Nanobody substitutions against an Ltp-like HTH domain protein

The target is the putative host cell surface-exposed lipoprotein Ltp-like HTH region domain-containing protein from Pseudomonadota.

Target sequence: MKILKLVMMITLFAATPTWAESLTGPQNNAVRSANLYLSMQGFSRSGLIQQLSSDFGDGYEVADATVAVDSLDIDWNKQAAKSAQQYLNMMGFSCQGLIEQLSSSAGDWYTESQATYGARQAGAC

Starting nanobody, numbered sequentially along the chain: QLQLVESGGGLVQAGGSMRLSCAASRNFQLPSMGWHRQAPGKQRELVAKITLVQTSYADSVKGRFTISRDNTKNTVYLQMNSLKVEDTAVYYCAAKVGSSGELYWGQGTQVTVSS

The predicted pose of the binder on its target:
Amino acid sequence: MKILKLVMMITLFAATPTWAESLTGPQNNAVRSANLYLSMQGFSRSGLIQQLSSDFGDGYEVADATVAVDSLDIDWNKQAAKSAQQYLNMMGFSCQGLIEQLSSSAGDWYTESQATYGARQAGAC
Amino acid sequence: QLQLVESGGGLVQAGGSMRLSCAASRNFQLPSMGWHRQAPGKQRELVAKITLVQTSYADSVKGRFTISRDNTKNTVYLQMNSLKVEDTAVYYCAAKVGSSGELYWGQGTQVTVSS
């Protein structure tokens, strides 16, 4: 009689939170902070996470800032247009210069398509 | 070009007070502004920052320095009280523009605390 070694595979059923109000305290605070920034000026997704989490920013944990920003229904093209207009209110830019400012990882971190949309909407292109 | 213009530095006796100001060359809401300092032979260090949400201080200045801003102007202030000789440094204003990751820097203003 062969003794069968049964490898017991334990399948863990993780109950995922499905409720919209399941954010942690720090994540809820990050949402409030994100909404304040978005009410005042344009931000890219990466730029808003950095503003919330960086040492020169608000110092939220990056993971909490990421969850907070991703919980919002943000139109990033509209954000790029808002950022473009704010730059043009501050200083002059060529079409390509503004696209580079908006899309650079050293700048505002919009995608190139978002930056192009924003620069066109603001009238630089 | 955005420029940051510092003012208010100079010579002060230990235990005294001084107020620094920094204004952006154009009136535009900046998400982060702050002060760094560099003493002779040392690395530049963050002293205080202010965002639209909160303030933060280096441990060495907590309770003695206060950062504030005029939200209708792009001007930040540093009130420095109970000054110590070790506070002697060049103080630099710094700011972020939009969601930019890069900092813009002022030219710096000398603060000298004599004993």

All structures and binding outcomes here are predictions, and none has been measured.

Given P31F and S32V in CDR1 and S100T in CDR3, the first variant is expected to bind far worse than the starting design. No reliable pose emerges. Originally, P31 rests on target Y37, F43 and Q51, S32 hydrogen-bonds to target Q51 and the F56 backbone, and S100 bonds to the target A106 backbone. Crowding at 31 or the missing hydroxyl at 32 could be responsible.

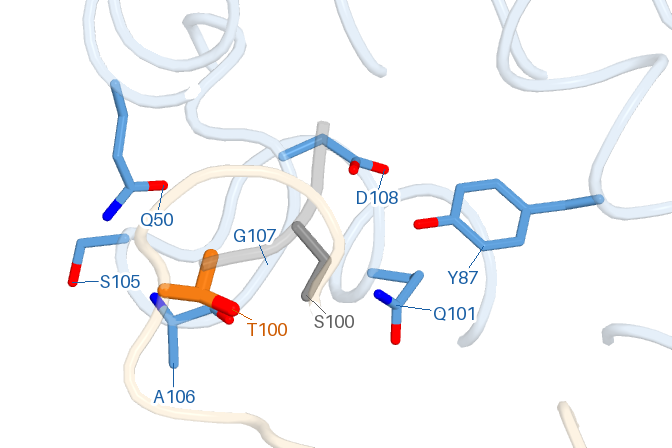
S100T overlaid on the earlier pose near target A106, G107 and D108, with the old side chain gray, the new orange and target residues blue. Only one of the repeated predictions is pictured each time, with dashes for its possible hydrogen bonds; the discussion ignores those that don't recur across predictions.

With Q29L and P31T in CDR1 and K96Y in CDR3, binding is expected to decrease relative to the start, still the current lead. The pose is again uncertain. Q29 only grazes the target, whereas K96 bonds to target Q51 and lies against F56, so replacing K96 or P31 seems the likelier cause.

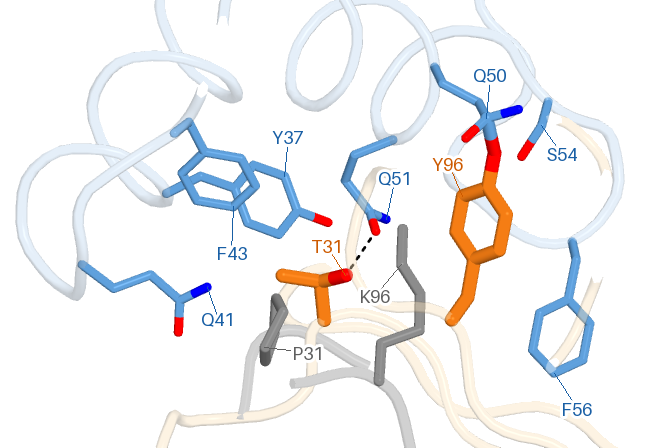
K96Y and P31T near target Y37, F43, Q51 and F56.

Predicted binding after P31E plus the CDR3 substitutions S99H and E102F is far worse than the current lead's. This variant cannot be placed reliably either. The small S99 fits against target F43 and G47 and bonds to D108. Histidine may crowd that spot, or glutamate may suit the aromatic surroundings of position 31 poorly.

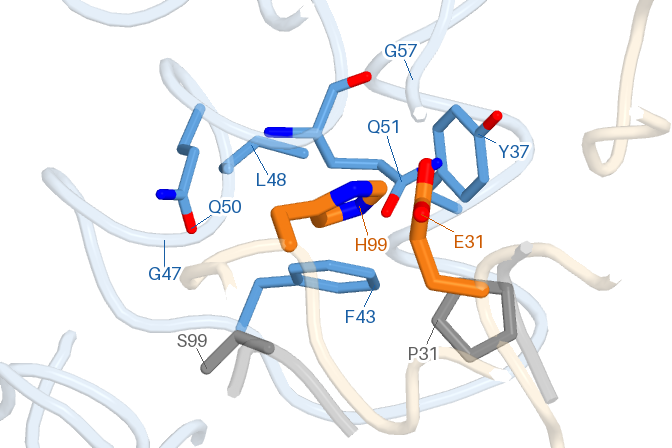
S99H and P31E overlaid on the earlier pose near target Y37, F43 and G47.

The E102L variant is predicted to keep about the current lead's affinity. Leucine settles against target A106, which glutamate only brushes, while binder T51 loses its hydrogen bond to target Y37. Packing against one small alanine apparently offers little.

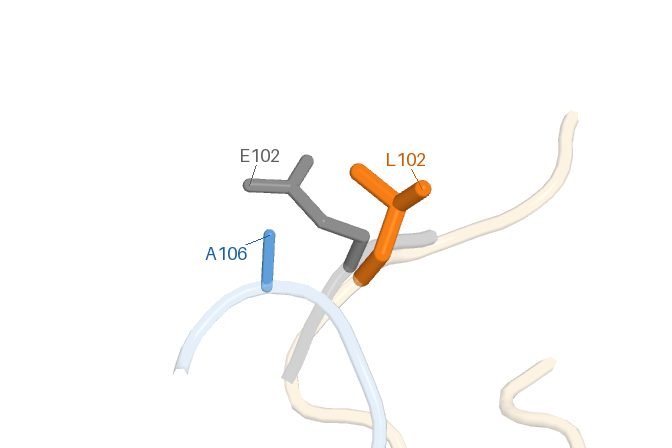
E102L beside target A106.

Given R26G in CDR1, the variant is expected to roughly equal the current lead in binding. Arginine's contact with target M90 disappears, and binder S100 gains a bond to the target G107 backbone. The long side chain appears dispensable, and the lead is unchanged.

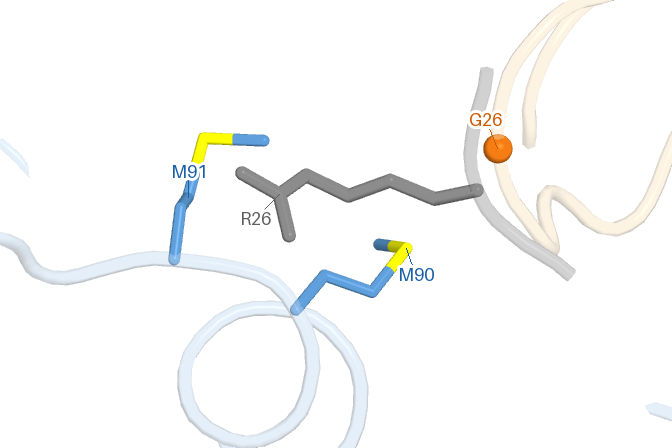
R26G near target M90 and M91.

Once P31N, L52F in CDR2 and V97W in CDR3 are combined, binding is expected to stay about level with the current lead. N31 gives up target F43 but bonds to Q41, F52 retains target Y37 and M40, and W97 meets target Y87 more fully than valine does. Binder T51 loses its bond to target Y37. Gains and losses may cancel, and nothing is carried forward.

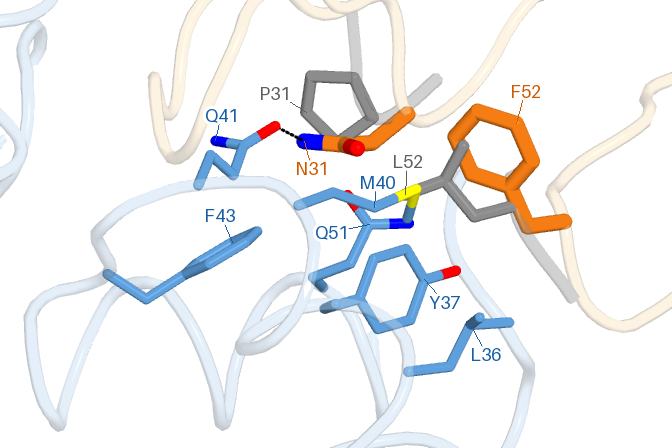
P31N and L52F near target Y37, M40, Q41 and F43.

Predicted binding after L52V plus A95V and E102K in CDR3 is far better than the current lead's. V52 adds target L36 to the hydrophobic contacts with Y37 and M40. Like their predecessors, V95 and K102 only skim target F56 and A106. Binder G98, S99 and S100 gain hydrogen bonds to target Q41, S44 and G107, respectively, although T51 loses its bond to target Y37. CDR3 may be better seated, but no single substitution can take the credit. All three go into the new lead.

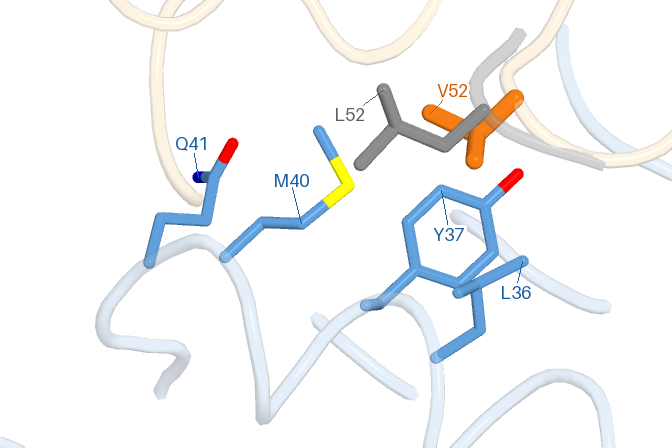
L52V near target L36, Y37 and M40.

The V52Y variant is predicted to gain affinity over the current lead. Tyrosine leaves target L36 but covers Y37, M40 and Q41, and hydrogen-bonds to Q41. A ring with a hydroxyl plausibly suits this hydrophobic patch with a polar edge. Binder T51 also recovers its bond to target Y37. Y52 is carried forward.

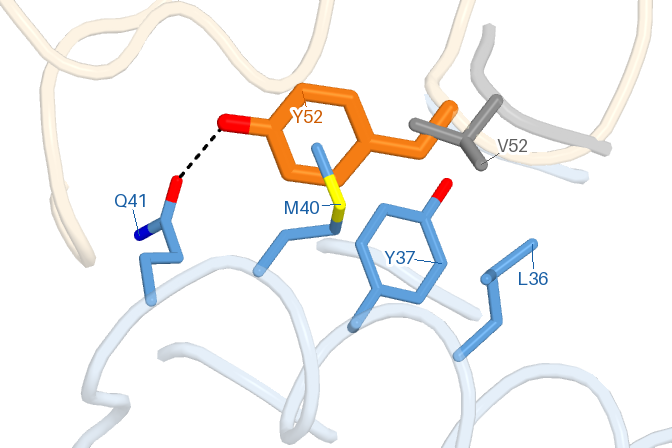
V52Y near target Y37, M40 and Q41.

Given K96L, the variant is expected to fall far short of the current lead in binding. Leucine still lies against target F56 but cannot reproduce lysine's bond to target Q51, and binder G98 loses its bond to target Q41. The site seems to need lysine's amino group as well as its hydrocarbon stem.

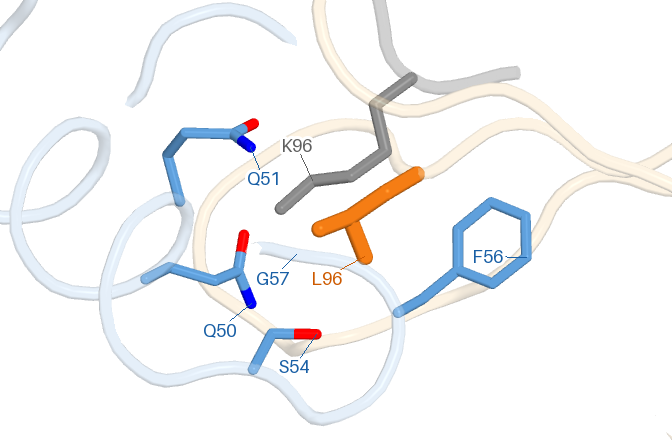
K96L near target Q50, Q51 and F56.

With G98H in CDR3, binding is expected to drop sharply relative to the current lead. Histidine reaches target Y87, but glycine's backbone bond to target Q41 is gone, as are binder S99's bonds to target S44. Adding a side chain probably shifts the loop.

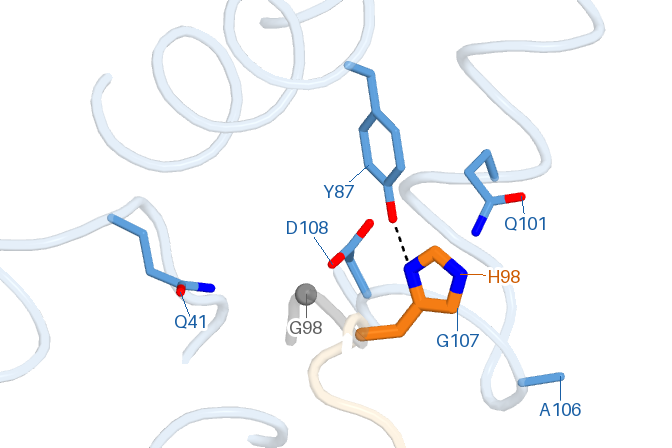
G98H near target Q41 and Y87.

Predicted binding after K49L in CDR2 is far worse than the current lead's. Lysine flanks target F56 and donates hydrogen bonds to the backbone on either side, at D55 and G57. Leucine's side chain cannot do that, which is the likely explanation, though there is no dependable pose to inspect.

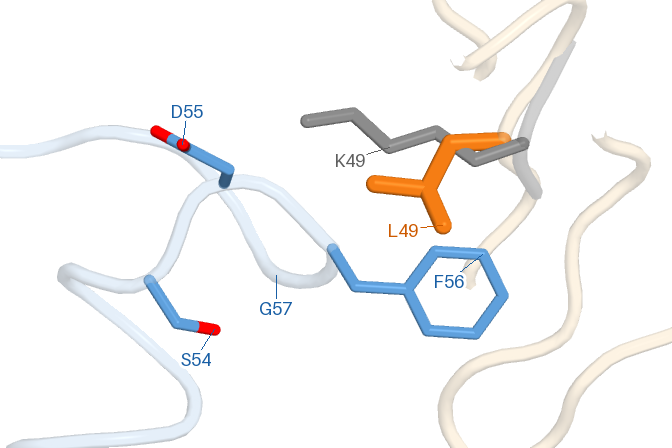
K49L overlaid on the earlier pose near target D55, F56 and G57.

The variant with S32M, V95I and K102R is predicted to lose much of the current lead's affinity. M32 touches target F56 but lacks serine's bonds to target Q51 and the F56 backbone. Binder L46, A94 and K96 also lose their hold on that ring, while I95 and R102 have little or no target contact. Methionine may disrupt the pocket, but its effect is not isolated.

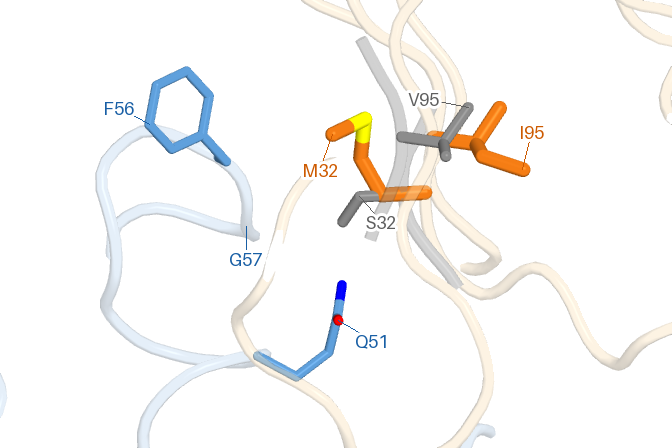
S32M and V95I near target Q51, F56 and G57.

Given P31A plus G101R and Y104F in CDR3, the variant is expected to bind far more weakly than the current lead. A31 keeps target Y37 and Q51 but loses Q41 and F43. R101 gains packing against target Q50 and W109, and F104 loses a glancing contact with target A106. Binder S99 no longer bonds to target S44. The losses at 31 and 99 may outweigh arginine's new contacts.

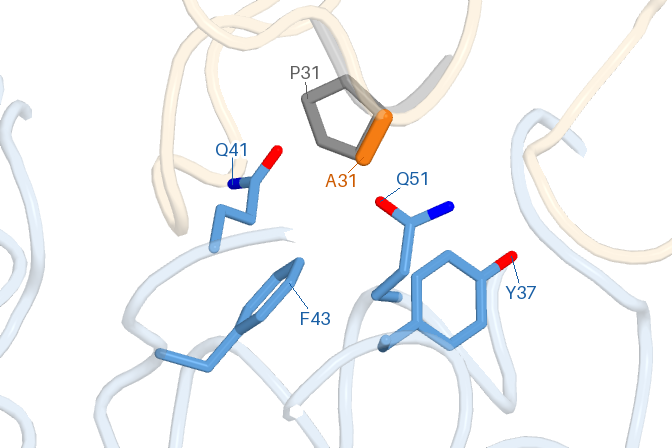
P31A near target Y37, Q41, F43 and Q51.

With P31L alone, binding is expected to fall steeply relative to the current lead. Leucine keeps target F43 and Q51 but loses Y37 and Q41, which also lose their hydrogen bonds to binder T51 and Y52. Proline's compact, rigid ring probably lets CDR1 and CDR2 fit this surface together.

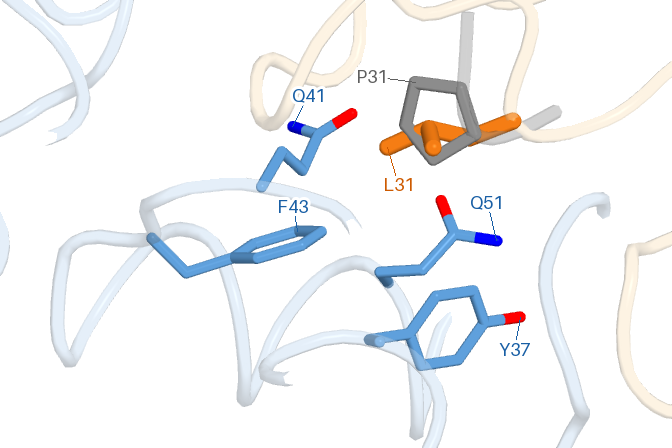
P31L near target Y37, Q41, F43 and Q51.

Predicted binding after Q29F, Y52G and K102E is far worse than the current lead's. No trustworthy pose results. In the lead, Q29 rests against target Q41 and Q86, and K102 has no persistent contact. Stripping the Y52 ring from target Y37, M40 and Q41 is a plausible cause, though the other substitutions may contribute.

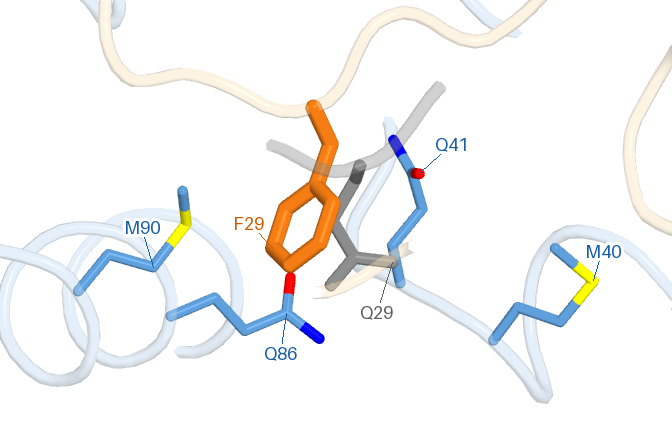
Q29F near target Q41, Q86 and M90.

The F28Q variant, changed in CDR1, is predicted to lose affinity relative to the current lead. Both residues contact target M90, so the contacts alone do not explain it. An aromatic ring may simply partner methionine better than a polar amide does.

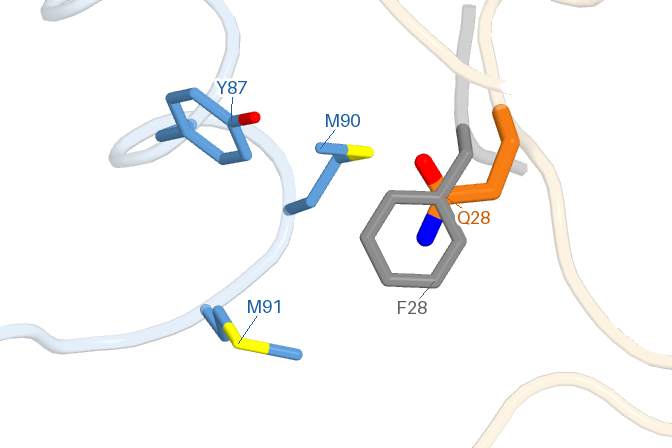
F28Q near target Y87, M90 and M91.

Given G101P, the variant is expected to surpass the current lead in binding. Proline sits against target Q50 and W109, which glycine hardly reaches. Binder S100 regains its bond to the target A106 backbone and adds contact with G107. The ring probably supplies packing surface while steadying CDR3, and P101 is kept.

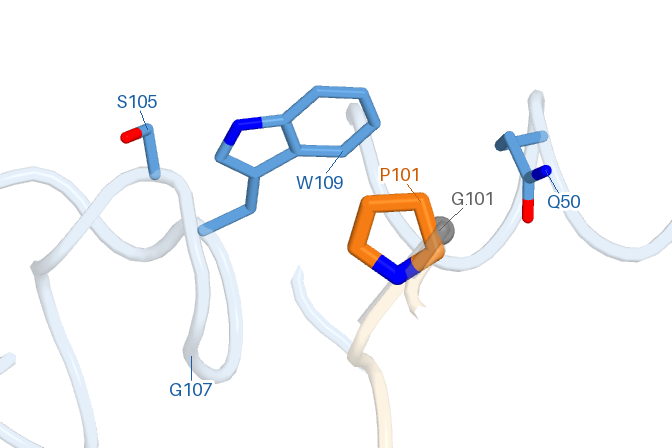
G101P near target Q50, G107 and W109.

With G98P, binding is expected to decrease greatly relative to the current lead. Proline touches target F43, but the backbone bond to target Q41 is lost. Despite new hydrogen bonds elsewhere, binder F28, P31 and L46 lose contact with target M90, Q41 and F56, respectively. Together with G98H, this suggests that position 98 needs glycine's small size or backbone freedom.

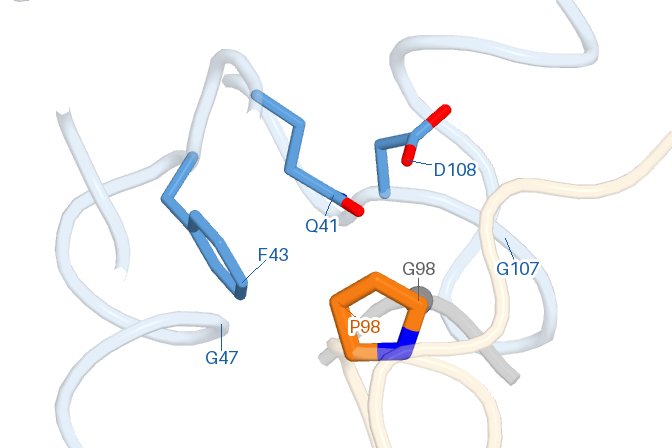
G98P near target Q41 and F43, with the old binder overlaid on the new pose.

The best design overall differs from the start by L52Y, A95V, G101P and E102K. It is predicted to bind far better than the start, with a confidently modelled interface.

Final sequence: QLQLVESGGGLVQAGGSMRLSCAASRNFQLPSMGWHRQAPGKQRELVAKITYVQTSYADSVKGRFTISRDNTKNTVYLQMNSLKVEDTAVYYCAVKVGSSPKLYWGQGTQVTVSS

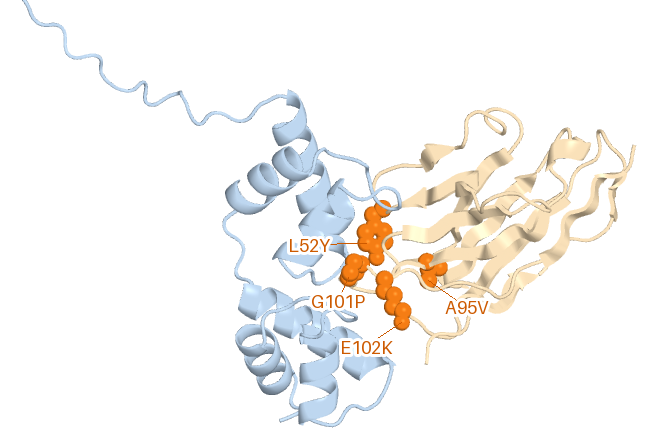
The whole final complex, with the target pale blue, the binder pale orange and side chains that differ from the start as orange spheres.

The predictions favor a binder that surrounds target F56, here with S32, H36, L46, K49, A94, K96 and L103, and makes hydrogen bonds around that ring. This calls for lysines at 49 and 96 and, less certainly, serine at 32. Along target Y37, M40, Q41 and F43, they favor a compact proline at binder position 31 and a tyrosine at 52 that both packs and hydrogen-bonds. Binder F28 suits target M90. In CDR3, they prefer glycine at 98 and proline at 101, facing target Q50 and W109, while binder V95 and K102 are supported only as part of a combination.

They argue against leucine at binder positions 31, 49 or 96, glutamine at 28, and histidine or proline at 98. On this target, keeping or adding a packing contact is generally not expected to make up for losing the hydrogen bonds made at 49, 96 and 98.